# Reading the interface of a minibinder against a muconolactone isomerase domain

The target is a bacterial muconolactone isomerase domain-containing protein, with this sequence: MHFMVINRTRPDLTAAQYQELGKLAEAFYTAPPAGIRLHSDWAAADGSGTYAILEAESLDLLEQVQTPFRPFVAMENIQVRPLSGWRK

The starting binder has 91 residues: SEEEENSKFVGILNLPFEFKGKERYAFVFIFRDKEKKRLIARVQIISLKGGMLPVEEIPFPENVTLDEAKEKILEMEEEIIEKAKEELEKQ

Predicted structure:
């Protein structure tokens, strides 16, 4: 299954909360969860959010992976499909 | 995904700073470029609106270790923070 994940860091995080978010990010990049594959990661040029295109084995798995981040990051999941046909 | 195949995440540094009375963080992601056999730091910050802003890339010479790269980044902290503040001012 393919998802676009729209991310936005919550306002007014404390110093301790920023450090915890950095620790979570480090853990994620060091040992990416099985069943999740990041394809691309984009930042809105106006700074309003980020957009990740990823594959997940299920929505439940994606939500499970997202759970530790939710105190720090608002995340919306939109199921998507690749477009492939109109230039070939 | 050439970058995904040719580079490996090896560490992170968090650089705290104050901007207009609010606490901010610069995240320094450190990767190993497998082809060039060097470390590259990618500096990103959380924007005022909660997104991310790329600030800069800092390549290191061949044979610089992760510990040495982290030390060098800390020596450059004020310069990195000033560039991060410049990116925030554009918001």

The site combines a target helix, which carries Ala15, Tyr18, Glu26 and Tyr29, with strand residues such as Thr9 and a loop around Gly47. The binder's first two strands face the helix, while its third and fourth reach the strands and loop. All structures and binding outcomes here are computed predictions, with no experimental measurements behind them.

## The target loop and its neighbouring strands

Carrying Lys49Arg, the binder forms a predicted interaction that roughly matches that of the starting design. In a binder loop, Lys49 hydrogen-bonds to the backbone of target Asp46 and rests against Gly47 and Ser48. Arginine makes a salt bridge with Asp46 but gives up the Gly47 contact, apparently an even trade. Lysine stays.

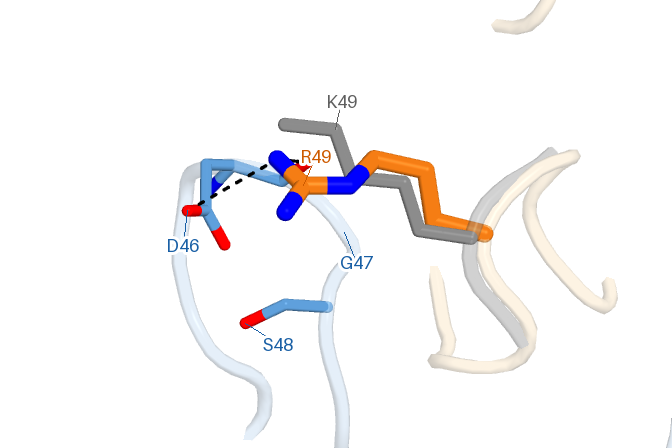
Lys49Arg is shown with the old side chain in gray, the new one in orange, and target Asp46, Gly47 and Ser48 in blue. Only one of the repeated predictions is pictured each time, with dashes for its possible hydrogen bonds; some don't hold up in repeat predictions, and the text doesn't count them.

In the Met52Thr variant, the binder's modelled hold is essentially unchanged. Met52, on the fourth strand, lies against target Thr50, which the shorter threonine only grazes. A new hydrogen bond from binder Tyr25 to target Gln19 may compensate. The edit is not kept.

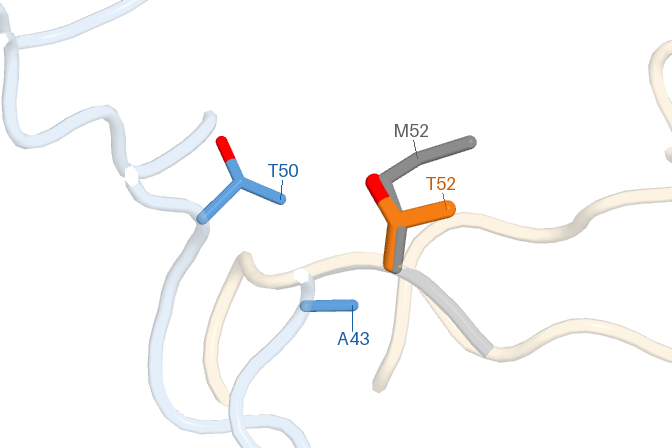
Met52Thr is shown beside target Ala43 and Thr50.

## Around the start of the target helix

When Tyr25Phe/Leu53Ile is applied, binding is predicted to strengthen. On the second strand, Phe25 keeps tyrosine's contact with target Tyr18 and adds Gln19, so the hydroxyl seems dispensable. On the fourth, Leu53 only brushes target Gly47, and isoleucine has no lasting contact. Neither edit can be credited separately, and both enter the best design so far.

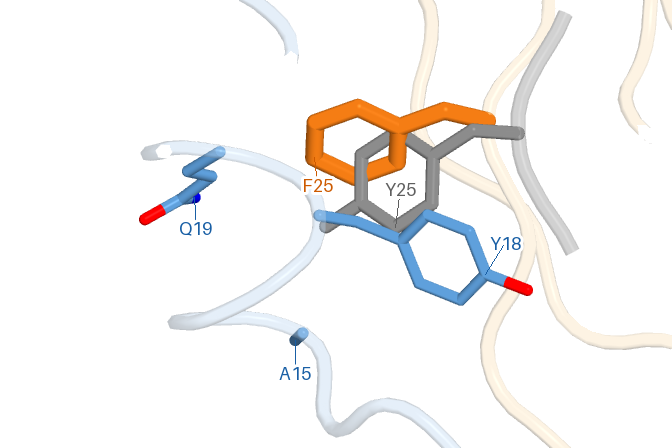
Tyr25Phe is shown with target Ala15, Tyr18 and Gln19.

With Glu23Asp/Gly51Lys in place, predicted binding is far weaker than for the best design so far. Beforehand, binder Glu23 touches target Ala15, and binder Gly51 shares a backbone hydrogen bond with target Gly47. The variant cannot be placed reliably on the target, so its contacts are unknown, and it is discarded.

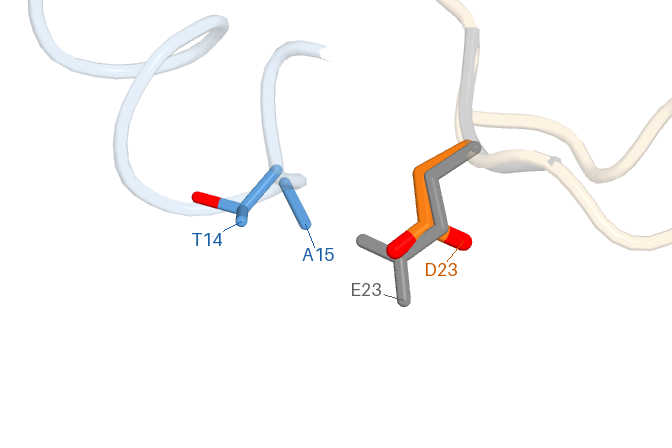
Glu23Asp is overlaid on the earlier design's pose, near target Thr14 and Ala15.

Carrying Glu23Asp alone, the binder forms a far stronger predicted interaction, and this becomes the best design so far. Where glutamate meets only target Ala15, this second-strand aspartate fits against Thr14, Ala15 and Tyr18 and hydrogen-bonds to the Ala15 backbone. Binder Asn14 and Phe25 also gain contact with target Gly22. The first turn of a helix exposes backbone NH groups, and the shorter side chain probably puts its carboxylate just where one needs a partner. The comparison also points to Gly51Lys as the harmful edit in the preceding pair.

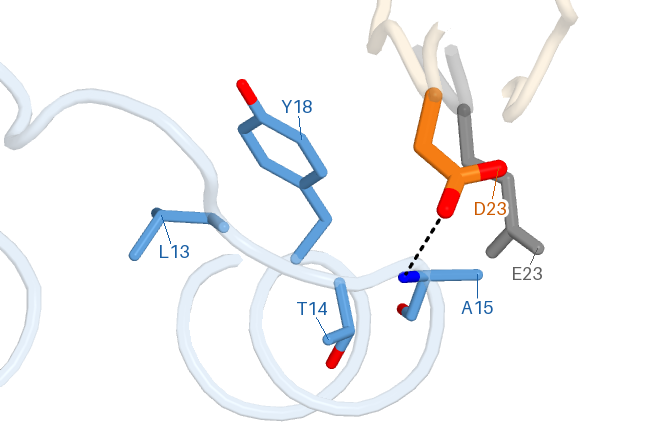
Glu23Asp is shown with target Leu13, Thr14, Ala15 and Tyr18.

## The helix face and the binder's loop

In the Phe9Leu/Asp23Glu variant, the computed hold is far weaker. On the first strand, Phe9 touches target Tyr29 and Thr30, whereas leucine reaches only Tyr29. Glutamate loses the hydrogen bond and retains only target Ala15. Binder Asn14 and Phe25 also leave target Gly22, and binder Phe29 leaves target Tyr29. Contact thins at both ends of the helix, and neither edit is kept.

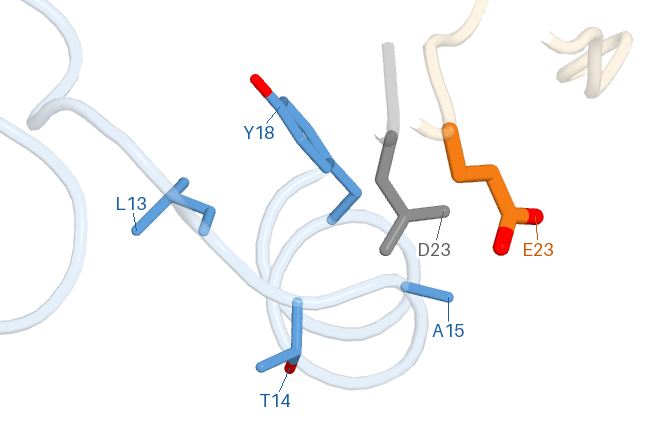
Asp23Glu is shown beside target Leu13, Thr14, Ala15 and Tyr18.

When Asn14Phe/Gly50Leu is applied, binding is expected to weaken greatly. Binder Asn14, on the first strand, sits against target Gly22, while Gly50, on the fourth, pairs its backbone with target Thr9. Bulky replacements could crowd either close approach, but the variant has no dependable bound structure to show this. Both original residues stay.

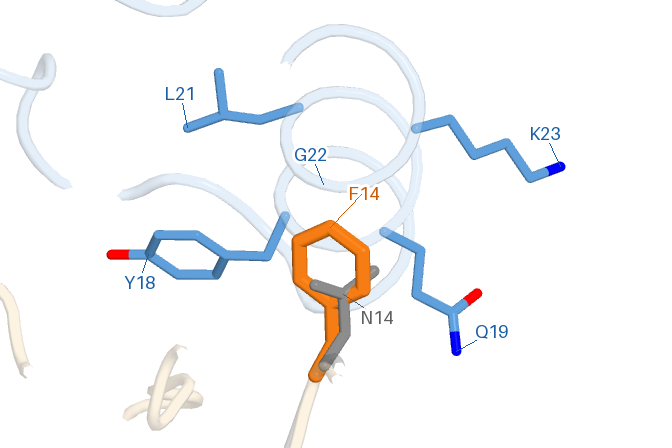
Asn14Phe is overlaid on the earlier design's pose, with target residues including Tyr18, Leu21 and Gly22.

With Leu48Pro in place, predicted binding is stronger, and the edit joins the best design so far. Neither residue at this binder loop position touches the target steadily, and neighbouring Lys49 actually loosens from target Gly47 and Ser48. The contacts therefore do not explain the gain. Proline restricts backbone motion and may help hold the loop in a useful shape.

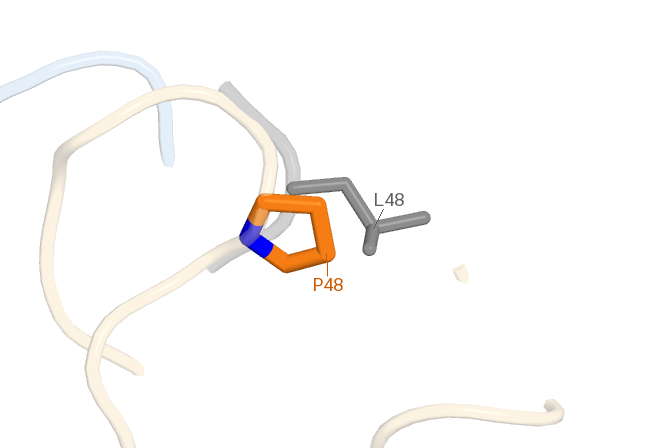
Leu48Pro is shown with no target residue close enough to draw.

Carrying Phe9Leu/Lys49Ala, the binder forms a far weaker predicted interaction. In the best design so far, Phe9 rests on target Tyr29, and Lys49 only skims target Arg8 and the loop from Asp46 to Ser48. No trustworthy binding arrangement emerges for the variant, and the pair is dropped.

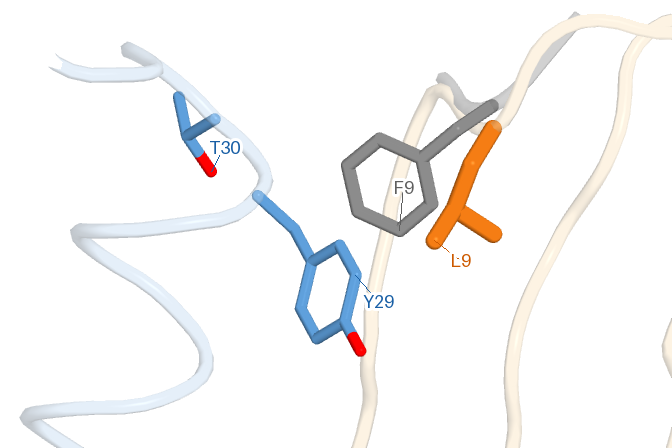
Phe9Leu is overlaid on the earlier design's pose, beside target Tyr29 and Thr30.

In the variant with Phe9Leu alone, the modelled hold is weaker, and phenylalanine stays. Leucine still touches target Tyr29, and binder Ile12 joins it, but binder Phe29 loses that contact. Binder Lys49 also regains target Gly47. A flat aromatic ring may organise the cluster around Tyr29 better than a branched side chain does. The preceding pair fares worse still, suggesting that Lys49Ala adds a cost that lysine's faint contacts do not explain.

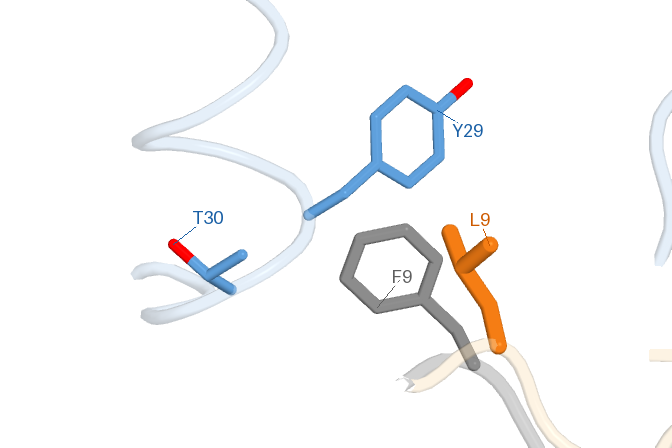
Phe9Leu is shown with target Tyr29 and Thr30.

## The target backbone at Ala15 and Thr9

When Asp23Glu is applied alone, binding is predicted to weaken sharply. Glutamate still touches target Ala15 and Tyr18 but loses Thr14 and the hydrogen bond to the Ala15 backbone, while binder Lys49 gains contact with target Gly47. Both acids carry the same charge, so the extra methylene probably spoils the geometry. Aspartate stays.

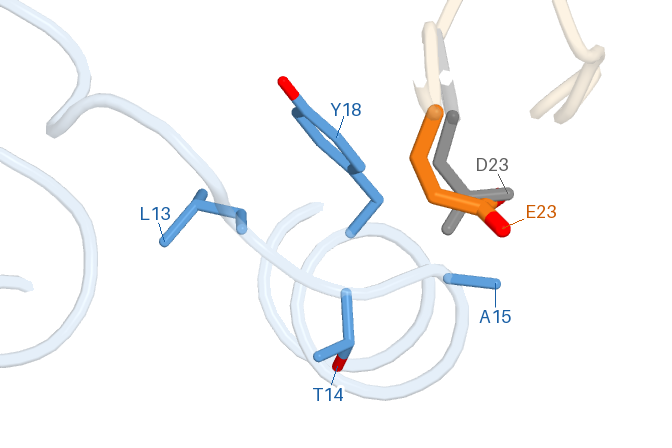
Asp23Glu is shown near target Leu13, Thr14, Ala15 and Tyr18.

With Asp23Glu/Gly50Thr in place, computed binding is far weaker than for the best design so far. Both replaced residues hydrogen-bond to the target backbone, at Ala15 and Thr9 respectively. The variant's placement is too uncertain to say what becomes of either bond, and it is set aside.

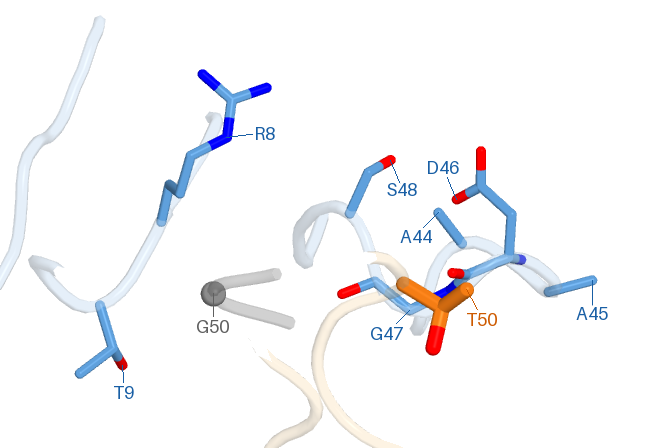
Gly50Thr is overlaid on the earlier design's pose, with target Arg8, Thr9 and Ala44 through Ser48.

Carrying Gly50Thr alone, the binder again forms a far weaker predicted interaction, with no reliable bound arrangement. This edit is thus damaging even with binder Asp23 present. Glycine fits tight spaces and adopts backbone angles that strain a beta-branched residue, and either property could matter for pairing with target Thr9. Glycine is retained.

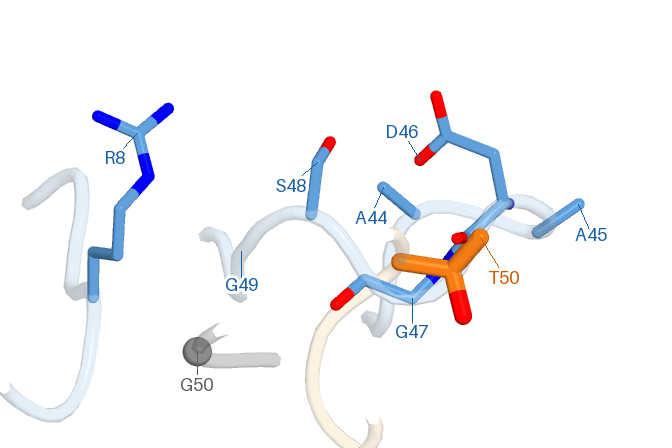
Gly50Thr is overlaid on the earlier design's pose, with target Arg8 and Ala44 through Gly49.

## The target helix from Gly22 to Thr30

In the Phe27Asn variant, the predicted hold is far weaker. Phe27, on the second strand, covers target Ala25, whereas the small polar asparagine finds no stable partner. Binder Asn14 also loses its packing and backbone hydrogen bond at target Gly22, and binder Asp23 loses target Thr14, although Lys49 gains target Gly47. The ring seems to help seat its neighbours along the helix, and it stays.

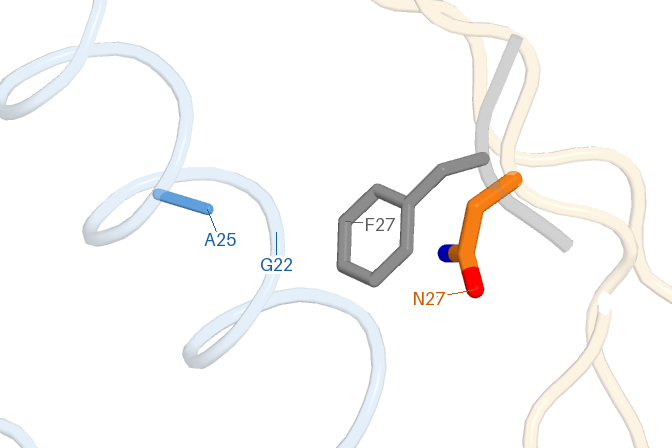
Phe27Asn is shown with target Gly22 and Ala25.

When Ile12Glu is applied, binding is expected to weaken greatly. Ile12, on the first strand, lies against target Glu26. Glutamate keeps that contact and adds hydrogen bonds involving the backbone, while binder Phe9, Phe27 and Lys49 gain contacts too. However, binder Asn14 loses its hydrogen bond to target Gly22. That loss, along with the cost of partly burying one acid beside another, may outweigh the additions. More contacts need not mean a better design, and the edit is dropped.

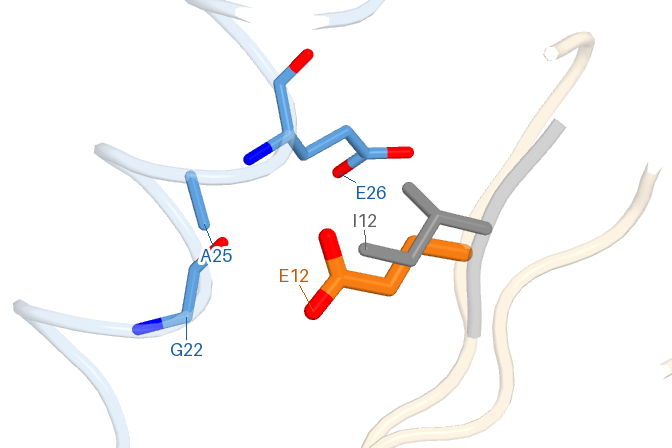
Ile12Glu is shown beside target Gly22, Ala25 and Glu26.

With Phe9Gln in place, modelled binding is far weaker than for the best design so far. Glutamine still reaches target Tyr29, but binder Asp23 loses target Thr14. A polar amide is probably a poor substitute for a hydrophobic ring against tyrosine. The edit is not kept.

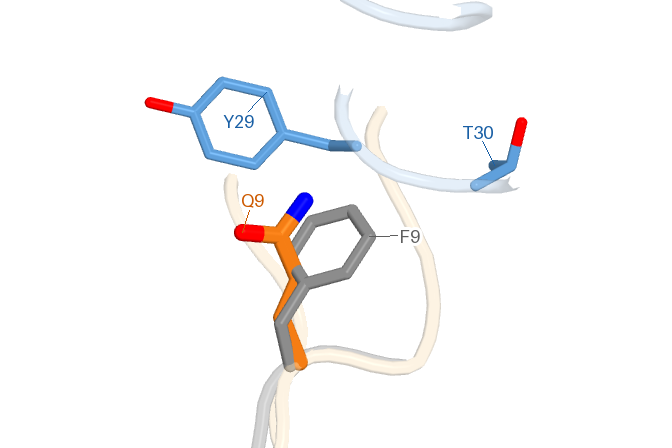
Phe9Gln is shown with target Tyr29 and Thr30.

Carrying Phe27Leu/Lys49Arg, the binder forms a far weaker predicted interaction, and the pair is rejected. Before the edits, Phe27 covers target Ala25 and Lys49 lightly brushes the target loop; afterwards, the binder cannot be positioned with confidence. Lys49Arg makes little difference in the starting design, so suspicion falls on Phe27Leu. That remains an inference, particularly as arginine now has binder Pro48 beside it.

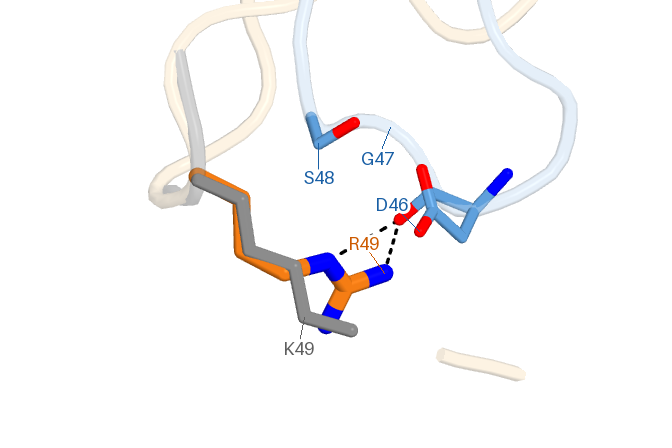
Lys49Arg is shown near target Asp46, Gly47 and Ser48.

In the Phe9Ser variant, the computed hold is far weaker, and phenylalanine stays. The ring that meets target Tyr29 is gone, and no dependable complex emerges. Serine is both small and polar, which fits the pattern at this position: nonpolar leucine costs something, while glutamine and serine cost much more.

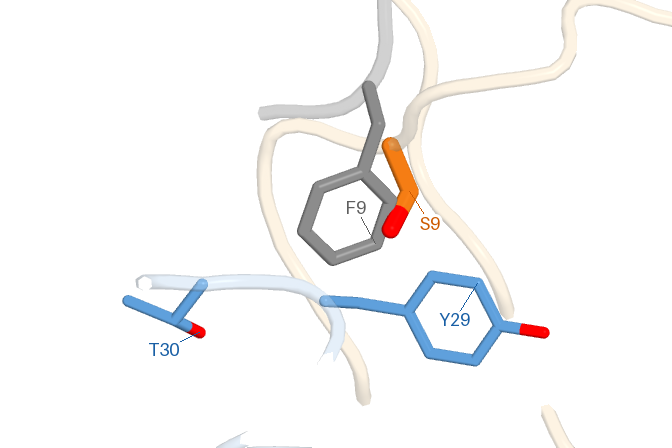
Phe9Ser is overlaid on the earlier design's pose, next to target Tyr29 and Thr30.

## The whole interface

The best design overall carries Glu23Asp/Tyr25Phe/Leu48Pro/Leu53Ile. Its interface is modelled with confidence, and it is predicted to bind far better than the starting design.

Its sequence is: SEEEENSKFVGILNLPFEFKGKDRFAFVFIFRDKEKKRLIARVQIISPKGGMIPVEEIPFPENVTLDEAKEKILEMEEEIIEKAKEELEKQ

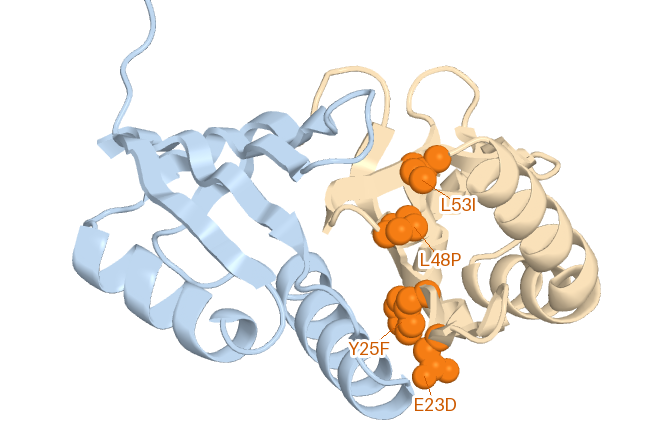
The final complex is shown with the target in pale blue, the binder in pale orange, and side chains that differ from the start as orange spheres.

Along the target helix, the predictions favor a short acid at one end and a largely hydrophobic surface beyond it. Binder Asp23 supplies the hydrogen bond to target Ala15. Binder Phe25 covers target Tyr18 and Gly22, Phe27 covers target Ala25, and Phe9 and Phe29 meet target Tyr29. Among these rings, binder Asn14 bonds to the backbone of target Gly22, and uncharged Ile12 lies against target Glu26.

At the target's strands and loop, the predictions favor glycine at binder positions 50 and 51, whose backbones pair with target Thr9 and Gly47. Binder Ile46, Ser47 and Met52 add contacts around them, and proline is preferred to leucine at position 48. Arginine at 49 and threonine at 52 are tolerated, at least in the starting design.

The predictions argue against lengthening binder Asp23, replacing the rings at positions 9 and 27 with smaller or polar groups, placing an acid at 12, or adding bulk at 50 and probably 51.